# Antibody design against the PhiH1 repressor-like protein

Target, the PhiH1 repressor-like protein of Halobacteria: MTSADNRILEFLDEKEIVATPQVVAANIDYSRQYVNERIRVLAQNELVEKDDEPLYQITERGRQYLQGELGVDDLPAKHEGDR

Starting Fv, with heavy (HC) and light (LC) chains each numbered sequentially: VH: EVKLEESGGGLVQPGGSMKLSCAASGFNFSDYLFDWVRQSPEKGLEWVAEIDSPSDNYAIHYAESVKGRFTVSRDDSKSSVYLQMNSLRAEDTGIYYCSGDFFDYWGQGTLVTVSA VL: QVVLTQSPGIMSASPGEKVTITCSASSSVEKMYWFQQKPGTSPKLWIYSTSNLASGVPARFRGSGSGTSYSLTISRMEAEDAATYYCQQAVYNPATFGGGTKLEIK

Folding the sequences together gives this model.
Amino acid sequence: MTSADNRILEFLDEKEIVATPQVVAANIDYSRQYVNERIRVLAQNELVEKDDEPLYQITERGRQYLQGELGVDDLPAKHEGDR
Amino acid sequence: EVKLEESGGGLVQPGGSMKLSCAASGFNFSDYLFDWVRQSPEKGLEWVAEIDSPSDNYAIHYAESVKGRFTVSRDDSKSSVYLQMNSLRAEDTGIYYCSGDFFDYWGQGTLVTVSA
Amino acid sequence: QVVLTQSPGIMSASPGEKVTITCSASSSVEKMYWFQQKPGTSPKLWIYSTSNLASGVPARFRGSGSGTSYSLTISRMEAEDAATYYCQQAVYNPATFGGGTKLEIK
């Protein structure tokens, strides 16, 4: 898990919104490419979810992670994802 | 099999124009962001431009060195990406690669030589 | 933009030698990427997210580092490892590449 991961989760949680990776990147000072990479990892770990549009929102597990109620070892996928 | 194939390179005089094409196959073209990257002995690998997928509103970005002179575009019905290069300079000389899915896939490159 | 400085620019190694190539970033990045390029071919993704080997990359390769300092290591040089290796960051705009390290077999 990286600093960008925390910023993505915080952005989505604070605004209680759905957003594309482009909208997230425009607001958190990371590249569109890096946000896209990290948001896929967050989705694989069930910390965000994607609807049929490319819109992402934080999950309850994502909020638990931000609160410290889940650690990296509690995540279902590798926190770095596979390519 | 994913395949990217660049074309359109060649010799051009300074101040001239050239349009590069990148034909893609083997994946759902509309899902992907594409980049142009160039390579020269003097400057190595240099990112040039990107164009995002339809779902991200075809967002476009350019390197400062080419902004105002180059235009990237895509035609999803033809599974193709384009780079229109105007006001070419000697320092634009290099091999131009088309790259997909954030540099995971690369074409073979097409050589652009800008020489008087 | 983040400037990546690779060291050394050129090196030679005998078969079986350990090889280390370094990449220094002008400011902290969170992940580093590595590409291999052989003459007459395009770059290939070799190592992603600092330490993960791309598909088909031999297990003798290792990536490591954090912050401003990253490295690619080959535990035992093989002839087919002779190539130019580029580091890349794409954490911050614009994506930038190192100048490359040409690795030759003795």

All structures and binding effects were computed, not measured.

## The light-chain edge

The first mutant combined HC A59→H, LC E30→N and LC Y48→D. HC A59 had grazed target Q22, LC E30 had hydrogen-bonded to target T2, Y30, Y34 and the A4 backbone, and LC Y48 had packed against and hydrogen-bonded to target R83. The mutant ranked worse than the starting design, which remained the reference. No reliable pose emerged, and the replacements could not be judged separately.

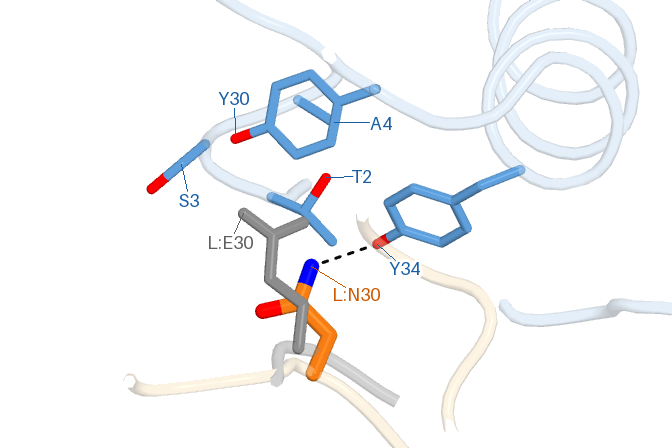
LC E30→N near target T2, Y30 and Y34, with the old side chain gray, the new one orange and the target blue. Each close-up shows one of several predicted models, with close polar atoms joined by dashes; the discussion ignores those that don't recur across predictions.

LC Y33→A removed a CDR-L1 tyrosine that lay against target E37 and hydrogen-bonded to it. The result was a poorer predicted binder. Its placement was uncertain, but alanine offers neither a ring nor a hydroxyl, so the lost E37 interaction was the likely cause.

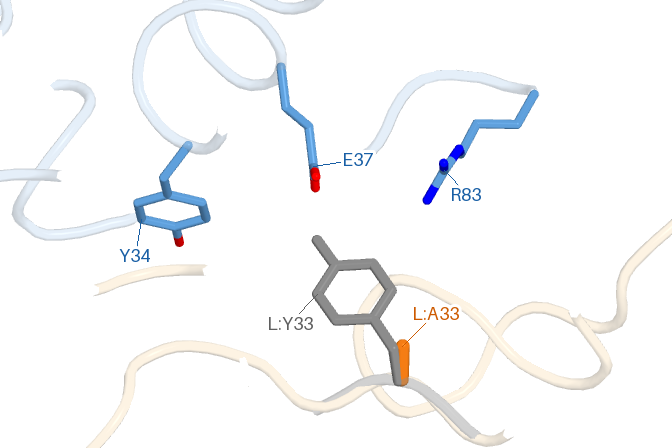
LC Y33→A, overlaid on the reference pose, with target Y34, E37 and R83.

## CDR-H2 and the light-chain loops

HC D56→E lengthened a CDR-H2 side chain that had only packed against target Q22. The modelled interface improved, and this mutant became the reference. Glutamate formed a salt bridge with target R32 and hydrogen bonds to T20 and the Q22 backbone, while HC D52 and A59 also engaged Q22. The extra methylene probably positioned the carboxylate better among these partners.

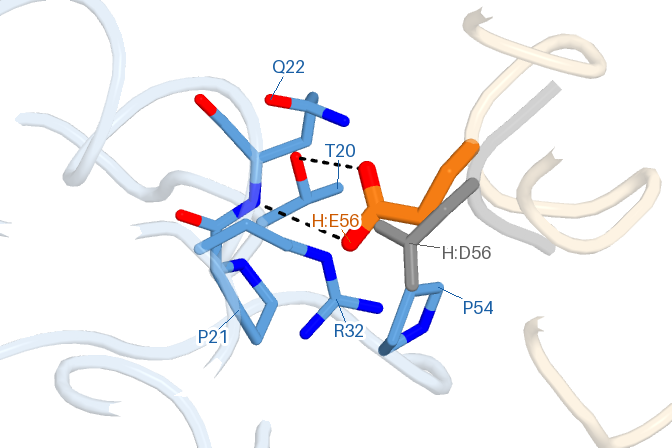
HC D56→E beside target T20, Q22 and R32.

Next came LC K31→A, Y92→F and N93→Y. LC K31 had packed on target Y34 and paired with E80, but sat near the like charge of R38. In CDR-L3, Y92 had rested on target Y30 and N93 on target S31. This mutant ranked better, and all three replacements were carried forward. LC A31 only brushed Y34, F92 kept the Y30 contact, and Y93 added a hydrogen bond to the target R32 backbone. That bond or relief of charge repulsion may have outweighed the lost salt bridge, though neither was isolated.

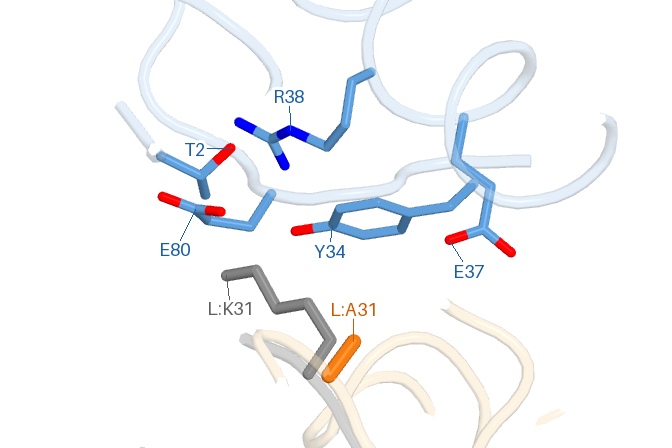
LC K31→A with target Y34, R38 and E80.

## CDR-H3 and the arginine at target position 32

HC F102→L and F103→S were made with LC N52→S. Both CDR-H3 rings had packed on helical target Q33, with F102 also covering R32 and N36, while LC N52 had hydrogen-bonded to the target E80 backbone. The mutant was far less likely to bind, by the model. HC L102 and S103 touched only target R83, and LC S52 lost the hydrogen bond. Stripping aromatic cover from the helix was a plausible explanation.

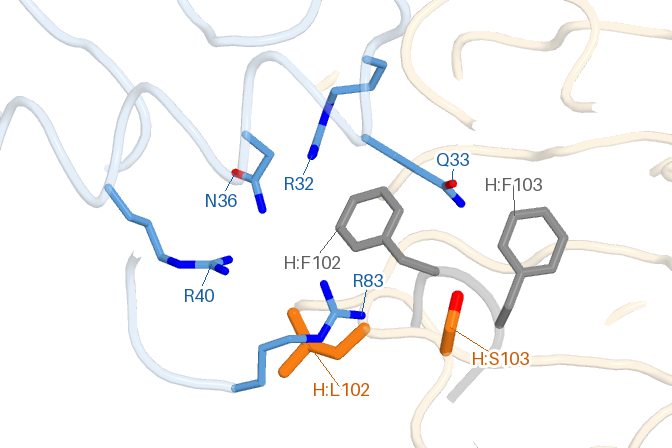
HC F102→L and F103→S near target R32, Q33, N36 and R83.

HC L33→V, E56→D and F102→Y altered three residues that all contacted target R32. The modelled interface deteriorated sharply. HC V33 lost contact, and D56 kept the salt bridge and T20 hydrogen bond but missed the target Q22 backbone. HC Y102 hydrogen-bonded to R32 but lost its backbone bond to target R83. Several small misfits may have added up.

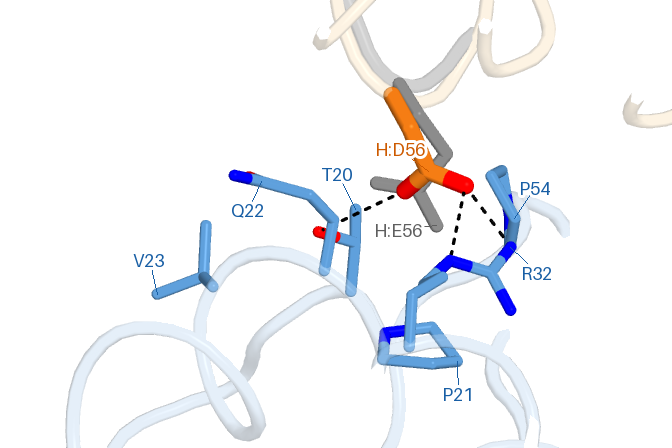
HC E56→D beside target T20, Q22 and R32.

HC S30→K changed a CDR-H1 residue with no steady target contact. The ranking was essentially unchanged, and the reference stayed. Lysine found no partner either, suggesting that the position lay outside the interface.

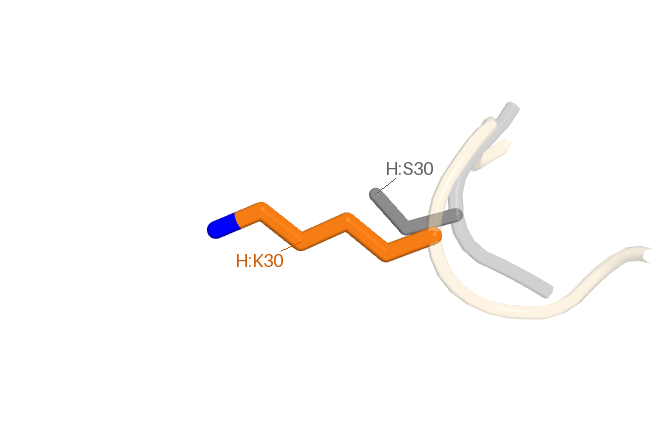
HC S30→K, with no target residue close enough to draw.

## CDR-L3 and the heavy-chain contacts

Another mutant joined HC E56→K to LC F92→N and Y93→L. The glutamate had engaged target T20, Q22 and R32, and the rings had packed on target Y30 and S31. It ranked far worse, and the model could not place it with confidence. A lysine facing R32 would be expected to repel, although losing both rings could also have mattered.

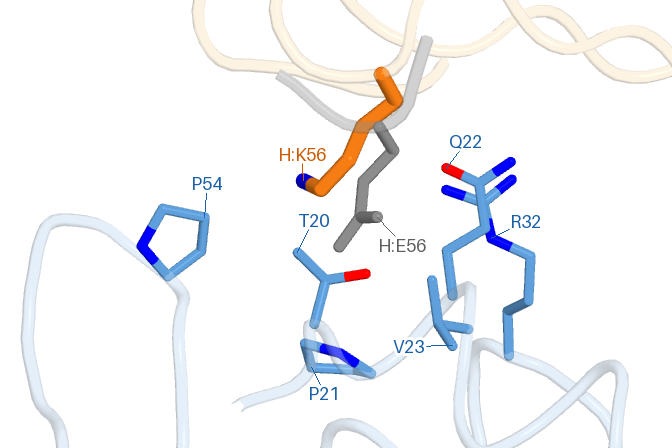
HC E56→K with target T20, Q22 and R32.

HC F102→Y was then combined with LC N52→S and Y93→F. These positions had contacted, respectively, the target's R32, Q33 and N36 patch, its E80 backbone, and S31 plus the R32 backbone. The mutant was a poorer predicted binder. HC Y102 hydrogen-bonded to R32 and N36 but stopped packing on R32, LC S52 lost contact, and LC F93 only grazed S31. Any of these losses could have contributed.

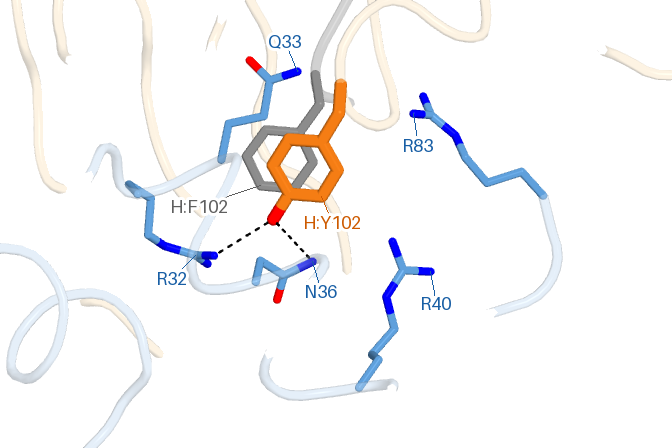
HC F102→Y among target R32, Q33 and N36.

HC D52→S, HC F102→L and LC Y33→G replaced a salt-bridge partner of target R32, the ring over R32, Q33 and N36, and the tyrosine at target E37. The modelled interface deteriorated greatly. HC S52 merely packed on R32, L102 lay against target Q33, E37 and R83, and LC G33 touched nothing steadily. New contacts to Q33 from HC L33 and D35 apparently could not compensate.

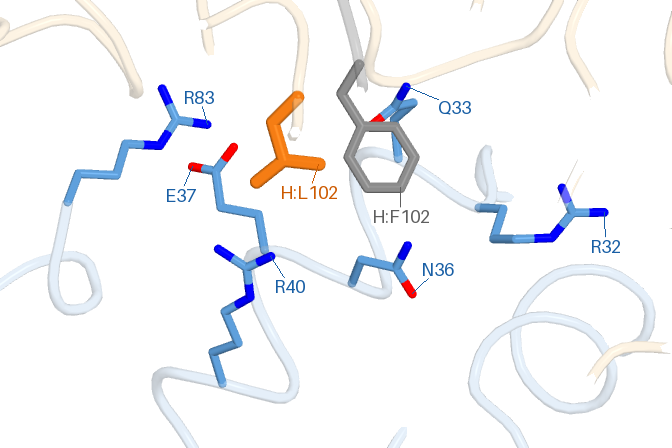
HC F102→L with target R32, Q33, N36, E37 and R83.

## The heavy-chain rim

HC D104→T removed a CDR-H3 charge that had paired with target R83 in the starting design but only skimmed it in the reference. This mutant ranked about level and was not kept. Threonine made similarly faint contact, so the charge seemed dispensable by this stage.

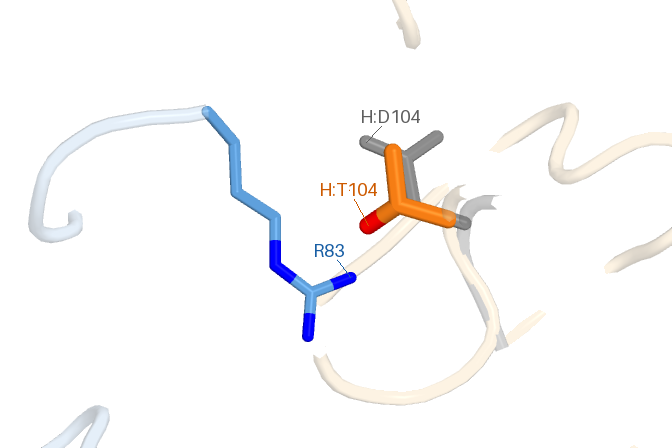
HC D104→T beside target R83.

HC S55→A and N57→G, flanking E56, came with LC A95→I. HC S55 had grazed target P54, and the other two had no steady contact. By the model, the mutant was more likely to bind, and it became the reference. HC A55 packed on P54, a suitable nonpolar pairing, while HC G57 and LC I95 remained out of contact. Glycine might have eased the loop's conformation, but no replacement could be credited alone.

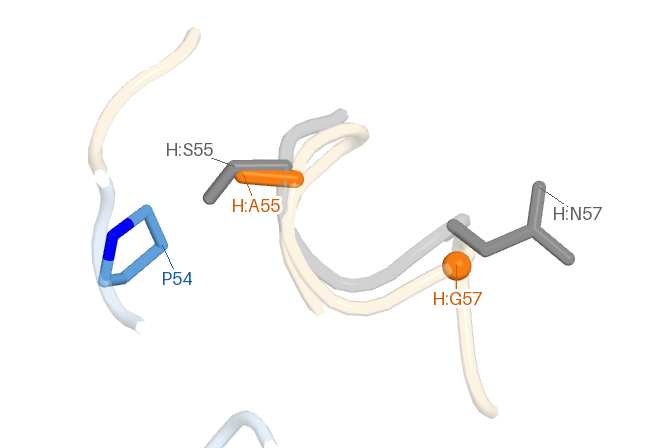
HC S55→A and N57→G near target P54.

## The aromatic patches and their neighbors

HC F102→Y was tried by itself, adding a hydroxyl to the ring that packed on target R32, Q33 and N36. It ranked worse. Tyrosine again gained hydrogen bonds to R32 and N36 while giving up packing on R32. The new bonds perhaps failed to repay the cost of burying a polar group and disturbing the fit.

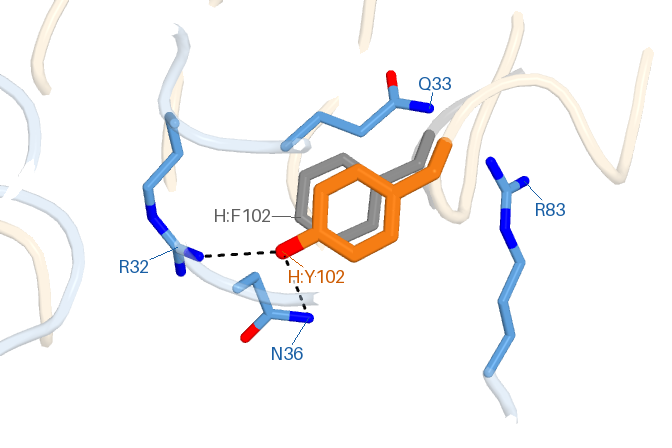
HC F102→Y with target R32, Q33, N36 and R83.

HC F103→N was combined with LC E30→F and Y48→D. HC F103 had packed on target Q33, LC E30 had hydrogen-bonded to target T2, Y30, Y34 and the A4 backbone, and the framework residue LC Y48 had leaned on target R83. This was a much poorer predicted binder. HC N103 lost contact, LC F30 packed on the tyrosines without hydrogen bonds, and LC D48 sat near the like charge of target E37. Each change looked unfavorable.

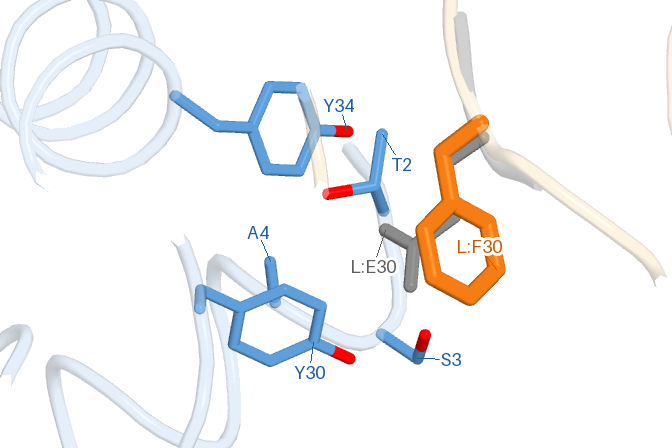
LC E30→F near target T2, A4, Y30 and Y34.

HC F102→Q, LC V91→H and LC F92→K put polar side chains at nonpolar positions. HC F102 had covered target R32, Q33 and N36. LC V91 had packed on target Y30 and Y34 and bonded to S31 through its backbone, and F92 had rested on Y30. The mutant ranked far worse. No dependable pose was obtained, so disrupted packing remained only a likely explanation.

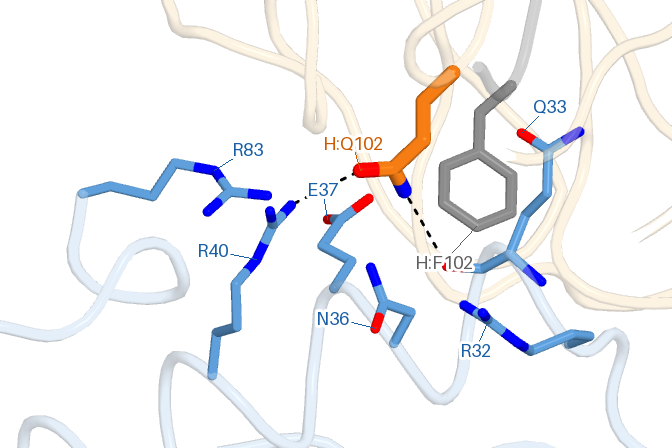
HC F102→Q with target R32, Q33 and N36.

HC F29→S and E56→G were made with LC F92→Y. HC F29 had no steady target contact, E56 had engaged target T20, Q22 and R32, and LC F92 had packed on target Y30. The modelled interface deteriorated. HC G56 kept only a faint touch on Q22, HC S29 stayed out of contact, and LC Y92 still met Y30. Losing the carboxylate was the clearest candidate, although replacing F29 might also have loosened CDR-H1.

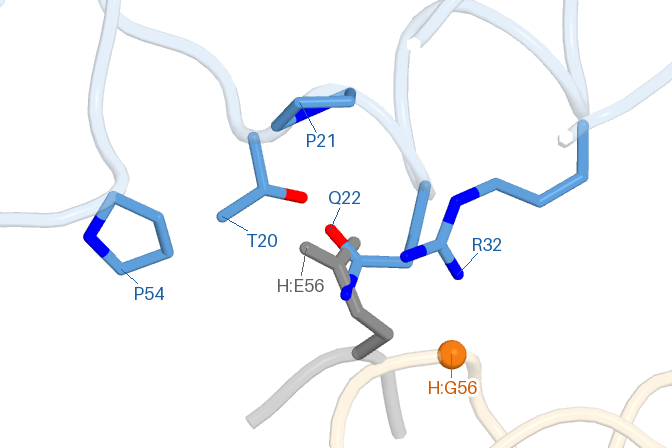
HC E56→G beside target T20, Q22 and R32.

## What the predictions favor

The best design carried HC S55→A, D56→E and N57→G with LC K31→A, Y92→F, N93→Y and A95→I. It ranked far better than the start, with moderate confidence in its predicted interface.

Final sequence: VH: EVKLEESGGGLVQPGGSMKLSCAASGFNFSDYLFDWVRQSPEKGLEWVAEIDSPAEGYAIHYAESVKGRFTVSRDDSKSSVYLQMNSLRAEDTGIYYCSGDFFDYWGQGTLVTVSA VL: QVVLTQSPGIMSASPGEKVTITCSASSSVEAMYWFQQKPGTSPKLWIYSTSNLASGVPARFRGSGSGTSYSLTISRMEAEDAATYYCQQAVFYPITFGGGTKLEIK

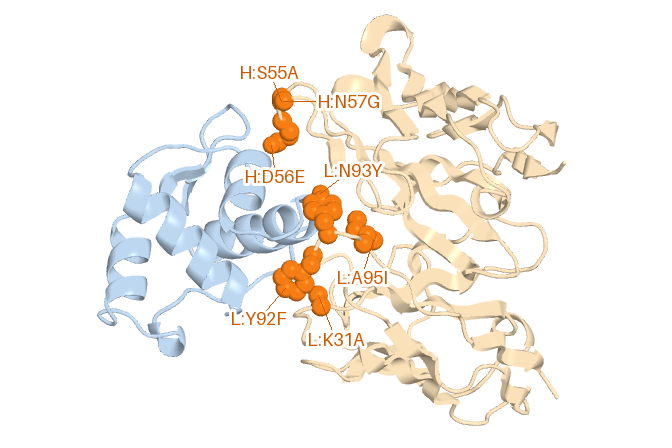
The final complex, with the target pale blue, the binder pale orange and side chains that differ from the start as orange spheres.

Around target R32, the predictions favored acidic partners backed by nonpolar packing: HC D52, E56, L33 and F102. Single replacements supported glutamate over aspartate at HC 56, phenylalanine over tyrosine at HC 102, and tyrosine over alanine at LC 33, facing target E37.

Other preferences rested on contacts and combined replacements. Target Q33 suited the ring of HC F103, and target R83 that of LC Y48. The target's Y30, S31 and Y34 patch suited a hydrogen-bond acceptor at LC 30, valine at LC 91 and aromatics at LC 92 and 93. Alanine fitted at LC 31, near target R38, and at HC 55, against target P54. HC 30 and 104 tolerated the changes tried.

The predictions argued against positive charge facing target R32, added negative charge near target E37, and small or polar substitutes for the CDR-H3 rings, even when these offered extra hydrogen bonds.